The starting design is a 94-residue helical minibinder that lies against the helices of its target, a DUF7704 domain-containing protein from Sordariomycetes.

Target: MAPAHLTFRLPLAYRLFFLFLEPISALVGAFYTHFRQQRYLELLDTATAPAQVPRGTAVAMSQLANMYFFFAINEALVLRSTRDLRVWRSVLLVLLIADFGHLYSMKELGPAIYYNVTGWNAGDIGNVPWVYAGATLRMCFLAGVGL

Starting binder: SKEEKKEEQEEFLEKLLSLSDEAVDVAVDGLLSGDIDGALDRLESLLDEAMAAVDKAAAENPDDPFFGSFASLMKHWGPPLSEAIDVIRERRRQ

The binder's first helix runs past the target's L12, L16, L19 and F20, with salt bridges to R15 and R80. Its third helix covers a largely hydrophobic stretch from the target's L16 to F35 and also reaches W130.

None of these binders has been made or tested, so every structure and binding effect here is computed. Each mutant carries one substitution and is compared with the parent, the best design up to that point.

## L73K

The binder's L73, on the third helix, packs against the target's L21 and W130. Does L73K enhance binding?

Prediction: No, binding is greatly diminished.

The lysine finds no stable contact, and the binder's L81 loses the target's I24. A charged side chain is probably a poor partner for this greasy patch.

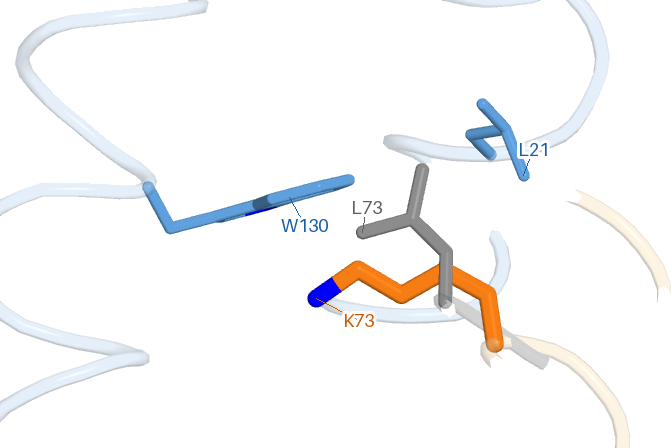
L73K beside the target's L21 and W130, with the old side chain gray, the new one orange and target residues blue. Here and below, any dashes link polar atoms that lie close in one sampled model; the text follows the consensus of the predictions, so the two can differ.

## P80L

Further along the third helix, P80 rests on the target's V28 and Y32. How does P80L affect binding?

Prediction: Severely impaired binding.

Leucine touches the same residues, so the contacts don't explain the drop. Proline's compact ring, or the shape it gives the helix, may be what matters.

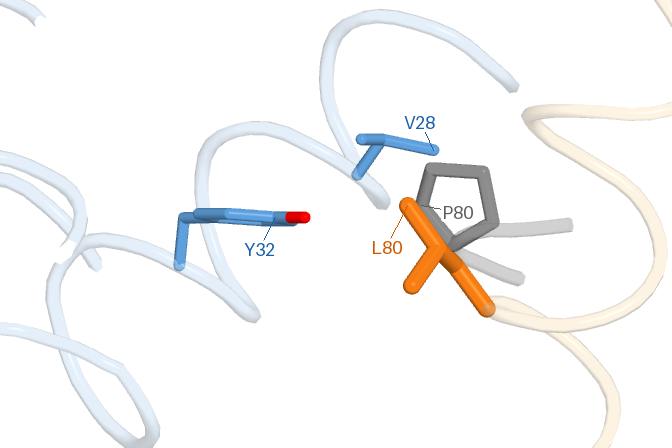
P80L with the target's V28 and Y32.

## A84P

A turn later, the binder's A84 sits against the target's F31. Is A84P a stronger binder, a weaker one, or no different?

Prediction: A much weaker binder.

Proline still meets F31, but the binder's V87 loses that ring and its S20 stops packing on the target's F20. Proline is bulkier than alanine and cannot donate a backbone hydrogen bond, so it may distort both the fit and the helix.

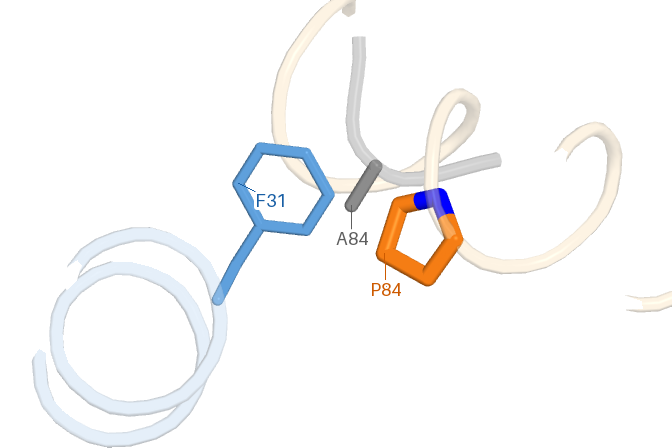
A84P with the target's F31.

## P80Y

P80Y puts an aromatic ring where the binder's proline meets the target's V28 and Y32. Is binding enhanced?

Prediction: No, it is sharply diminished.

Tyrosine keeps both partners and even adds a hydrogen bond to Y32. Since leucine also fares badly, the likely common cause is the extra bulk or the loss of proline's backbone geometry.

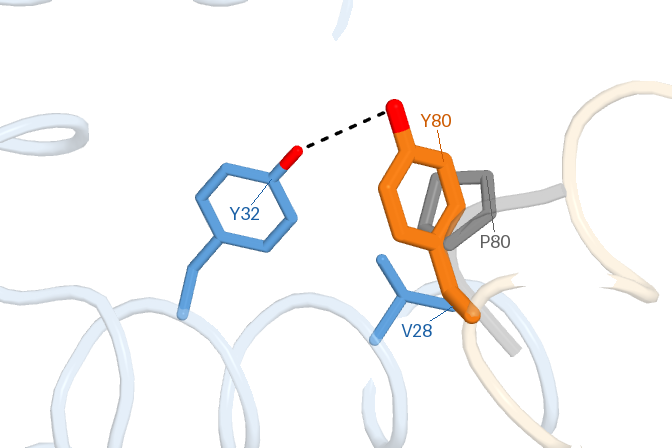
P80Y with the target's V28 and Y32.

## F70Y

On the third helix, F70 nestles among the target's L16, F20 and L21. What does F70Y do to binding?

Prediction: Impaired binding.

Of those partners, tyrosine keeps only L16, and contacts along the binder's first helix rearrange. The added hydroxyl probably sits badly in these nonpolar surroundings and displaces the ring.

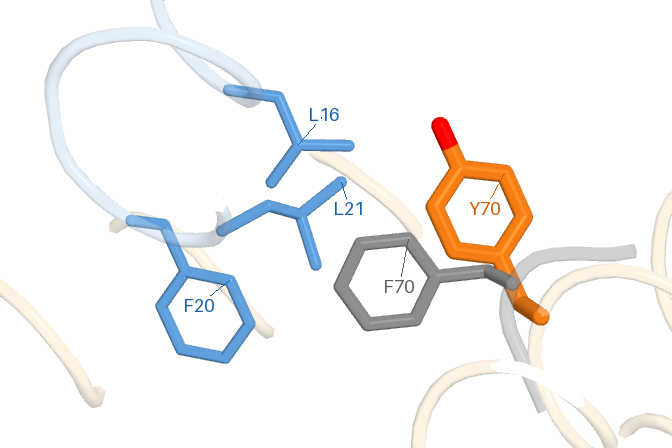
F70Y with the target's L16, F20 and L21.

## R91W

Near the end of the third helix, R91 leans on the target's F35. Is R91W stronger, weaker or unchanged?

Prediction: No real change.

Tryptophan keeps F35 and adds the target's H34, while the first helix trades some contacts for others. This position at the edge of the interface seems to accept very different side chains. The parent keeps its arginine.

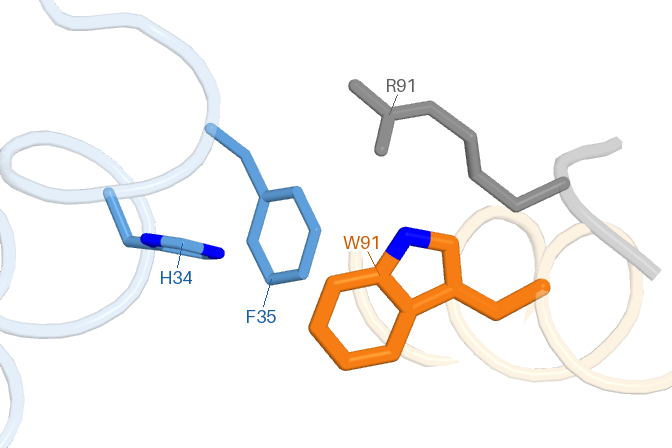
R91W with the target's H34 and F35.

## A84N

A84N replaces the binder's methyl group against the target's F31 with a polar amide. Does that enhance binding?

Prediction: No, it is greatly diminished.

The model cannot place this mutant on the target with confidence, so there are no reliable contacts to read. Asparagine may be too large and too polar for the spot.

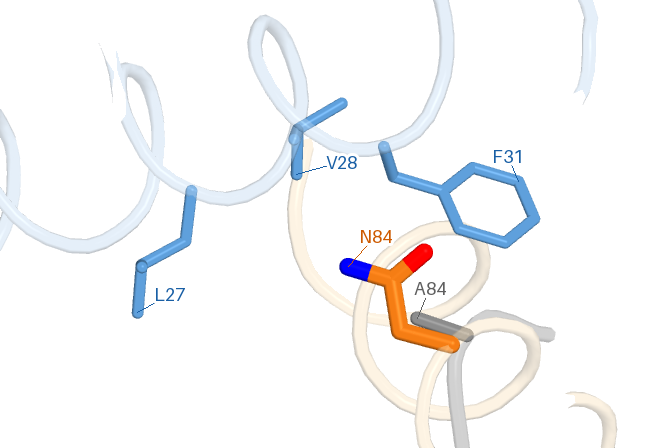
A84N with the target's L27, V28 and F31.

## D21P

On the first helix, D21 forms a salt bridge with the target's R80. How does D21P fare?

Prediction: Severely impaired binding.

Proline only grazes R80, and the binder's neighbouring S20 no longer packs on the target's F20. The lost charge and a disturbed helix could both contribute, and this mutant cannot separate them.

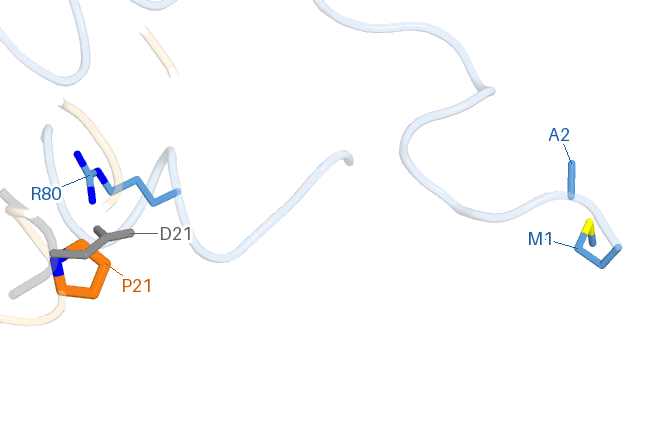
D21P with the target's M1, A2 and R80.

## A84V

A84V offers the target's F31 a branched hydrocarbon in place of the binder's alanine. Stronger, weaker or no change?

Prediction: A weaker binder.

Valine still packs on F31, and it costs less than proline or asparagine. Being hydrophobic is apparently not enough: valine takes more room than alanine and is less at home in a helix.

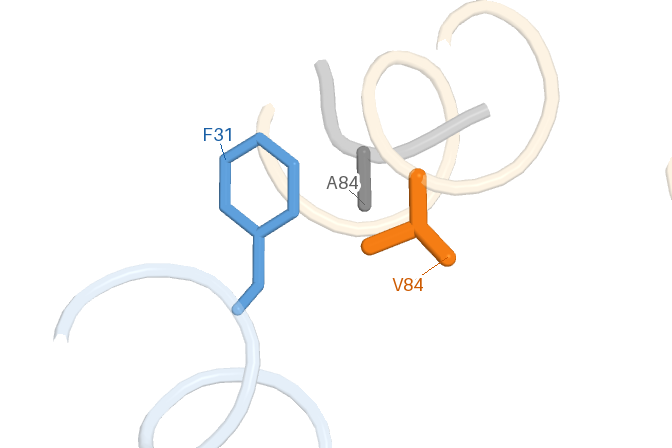
A84V with the target's F31.

## E14V

The binder's E14, on the first helix, makes a salt bridge with the target's R15. Is binding enhanced by E14V?

Prediction: No, it is essentially unaltered.

The bridge disappears, and valine merely brushes the target's L6. This charge pair seems dispensable, perhaps because the binder's E10 can also pair with R15. The parent keeps E14.

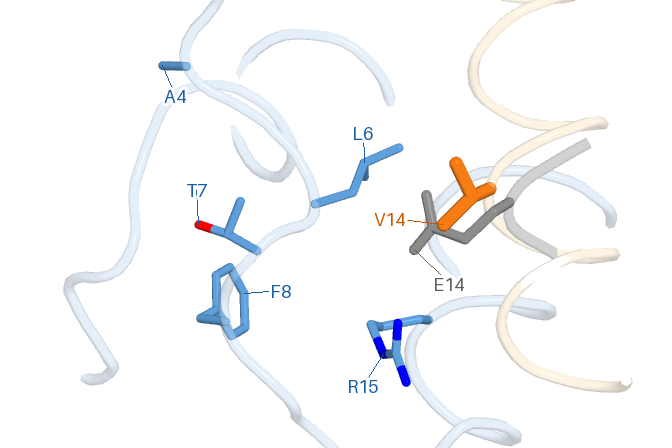
E14V with the target's A4, L6, T7, F8 and R15.

## A84S

A84S adds just a hydroxyl to the binder's alanine facing the target's F31. What happens to binding?

Prediction: Impaired binding.

Serine keeps the F31 contact, yet falls short like proline, asparagine and valine. Together they suggest that this position needs something small, nonpolar and comfortable in a helix, which describes alanine.

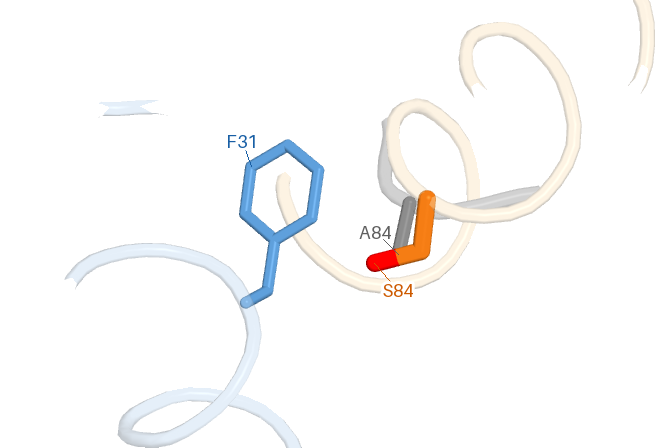
A84S with the target's F31.

## V87Y

Toward the end of the third helix, V87 touches the target's F31 and F35. Is V87Y stronger, weaker or the same?

Prediction: A stronger binder.

Tyrosine keeps both phenylalanines and reaches the target's R36, although the binder's E83 stops packing on F31. The large ring probably covers this aromatic patch better than valine can. V87Y is carried forward as the new parent.

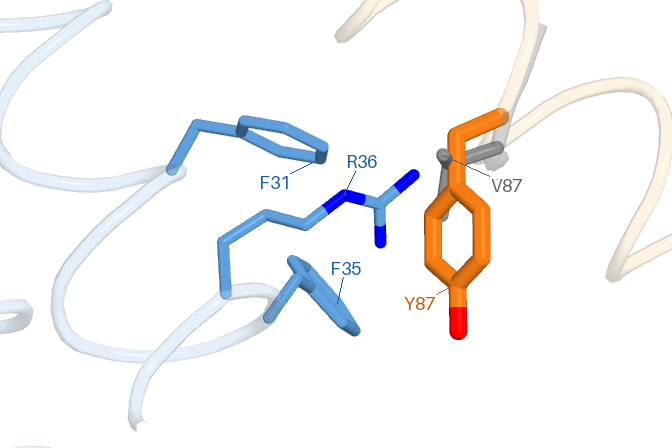
V87Y with the target's F31, F35 and R36.

## V24Y

The binder's V24, on the first helix, packs against the target's L77. Does V24Y enhance binding?

Prediction: No, it stays about the same.

Tyrosine touches L77 and gains no other partner. There appears to be room for a ring here but little for it to cover, and the parent keeps its valine.

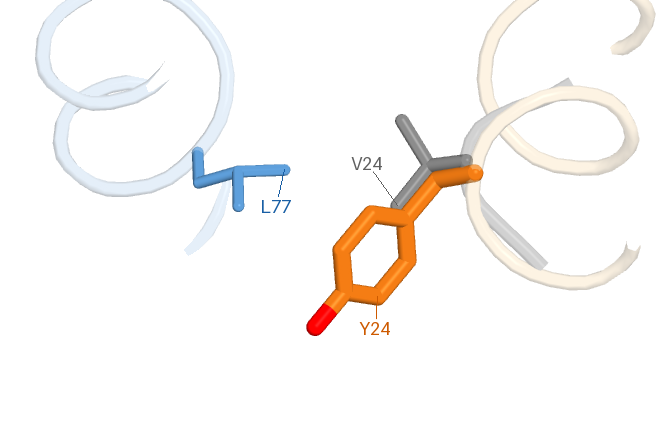
V24Y with the target's L77.

## A50V

A50 lies on the binder's second helix and only just reaches the target's F20. How does A50V affect binding?

Prediction: Improved binding.

Valine makes equally slight contact with F20. Elsewhere, the binder's E83 regains the target's F31, while its Q9 and L17 lose the target's L12 and L19. These shifts don't clearly explain the gain, though valine may firm up the packing between the binder's own helices. A50V joins V87Y in the parent.

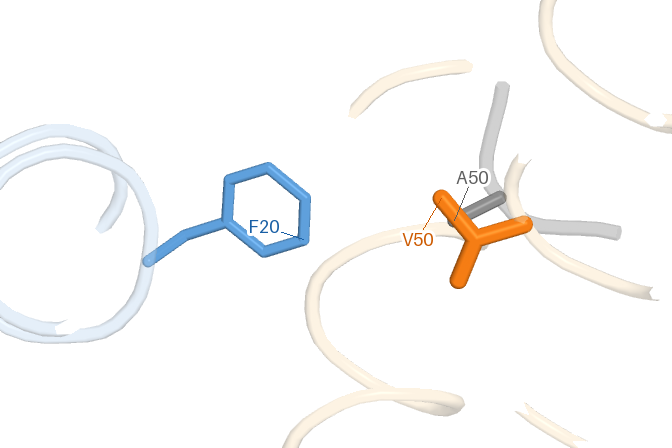
A50V with the target's F20.

## L16D

The binder's L16, on the first helix, packs against the target's F20. Is L16D stronger, weaker or unchanged?

Prediction: A much weaker binder.

Aspartate holds no lasting contact, and the hydrogen bond from the binder's S20 to the target's R80 is lost. A short, charged side chain is probably costly to bury beside a phenyl ring.

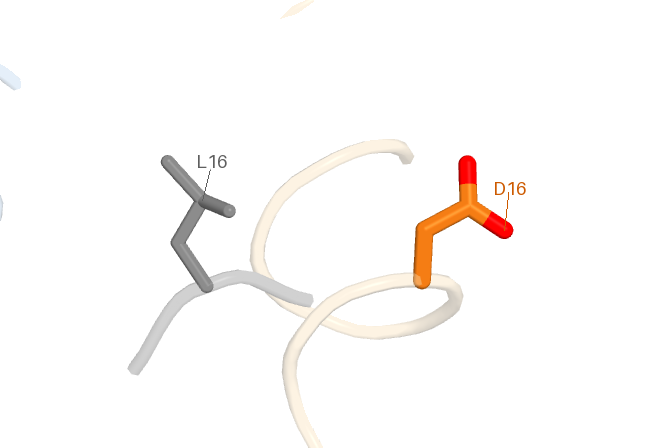
L16D, with the parent laid onto the mutant's pose.

## L81F

On the third helix, L81 lies against the target's I24 and L27. Is binding enhanced by L81F?

Prediction: No, it is essentially unaltered.

Phenylalanine adds the target's V28, and the binder's E83 gains a hydrogen bond to Y32, but the binder's L16 loses the target's F20. Gains and losses may cancel out. The parent keeps its leucine.

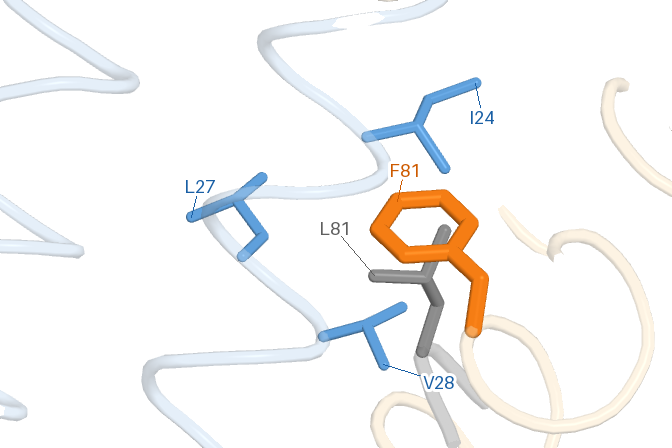
L81F with the target's I24, L27 and V28.

## L13R

The binder's L13, on the first helix, packs against the target's L12 and L16. What is the effect of L13R?

Prediction: Impaired binding.

Arginine keeps both contacts, and nearby binder residues pick up others, so lost contacts are not the explanation. More likely, its positive charge is unwelcome among leucines and close to the target's R15.

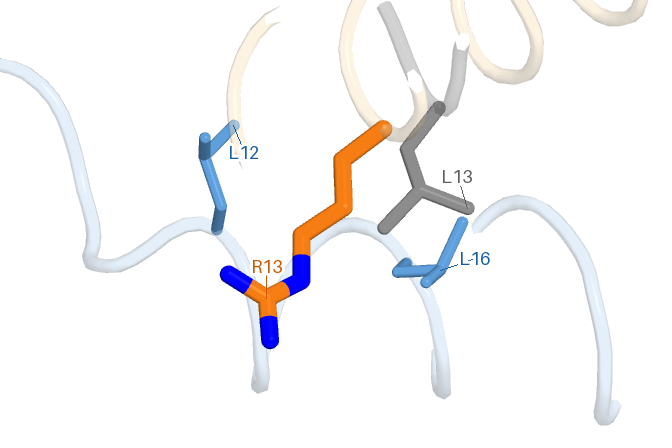
L13R with the target's L12 and L16.

## E83D

The binder's E83, on the third helix, packs on the target's F31 and forms a salt bridge with R36. Is E83D stronger, weaker or no different?

Prediction: A weaker binder.

Aspartate has the same charge but holds neither partner. Being one carbon shorter, it probably cannot lie along F31 and reach R36 as glutamate does.

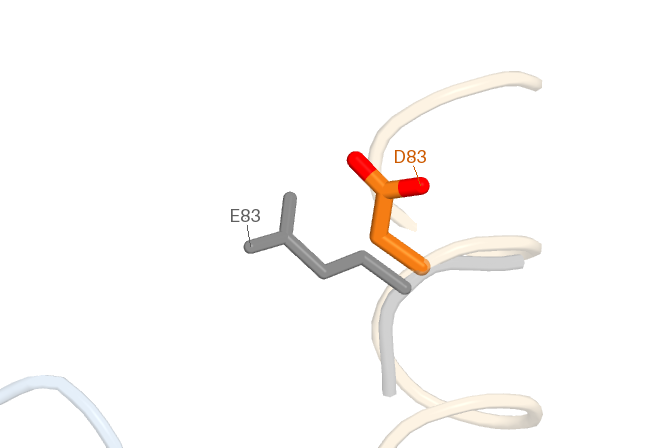
E83D, with the parent laid onto the mutant's pose.

## What this target wants

The best design carries V87Y and A50V. It is predicted to bind far better than the starting design, and its interface is modelled with confidence.

Final binder: SKEEKKEEQEEFLEKLLSLSDEAVDVAVDGLLSGDIDGALDRLESLLDEVMAAVDKAAAENPDDPFFGSFASLMKHWGPPLSEAIDYIRERRRQ

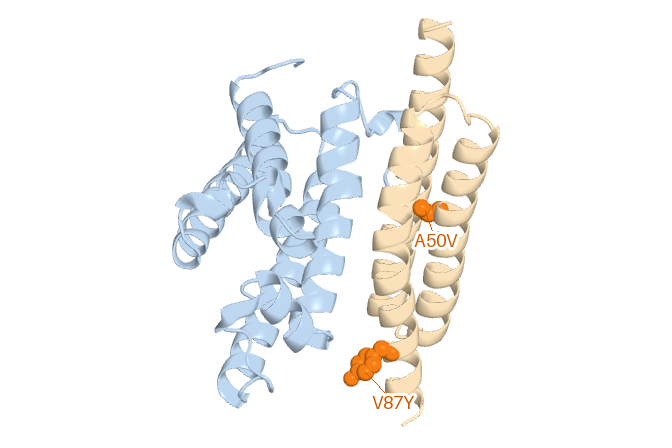
The final complex, with the target pale blue, the binder pale orange and the side chains at binder positions 50 and 87 as orange spheres.

The predictions favor a hydrophobic face on the binder's first and third helices. That means leucine at binder positions 13, 16 and 73 and phenylalanine at 70, facing the target's L12, L16, F20 and L21. Leucine is preferred to lysine at 73 even though it makes no steady target contact in the final model. The binder's W77 and M74 also pack into the interface but were never varied.

Along the target's V28 and F31, the predictions favor compact side chains: proline at binder position 80 and alanine at 84. Extra bulk helps at 87, where the final tyrosine rests mainly on the target's F35, and at 50, where valine seems to act indirectly. Aromatic rings at binder positions 24, 81 and 91 are tolerated without clear benefit.

Among the charged contacts, the predictions favor glutamate at binder position 83, long enough to reach the target's R36. Aspartate at 21, opposite the target's R80, is worth keeping, though it was compared only with proline. The binder's E14 appears optional.

The changes to avoid are charges or hydroxyls in the nonpolar center of the interface, new prolines within the helices, and larger side chains at 80 and 84. Added contacts alone do not guarantee better predicted binding.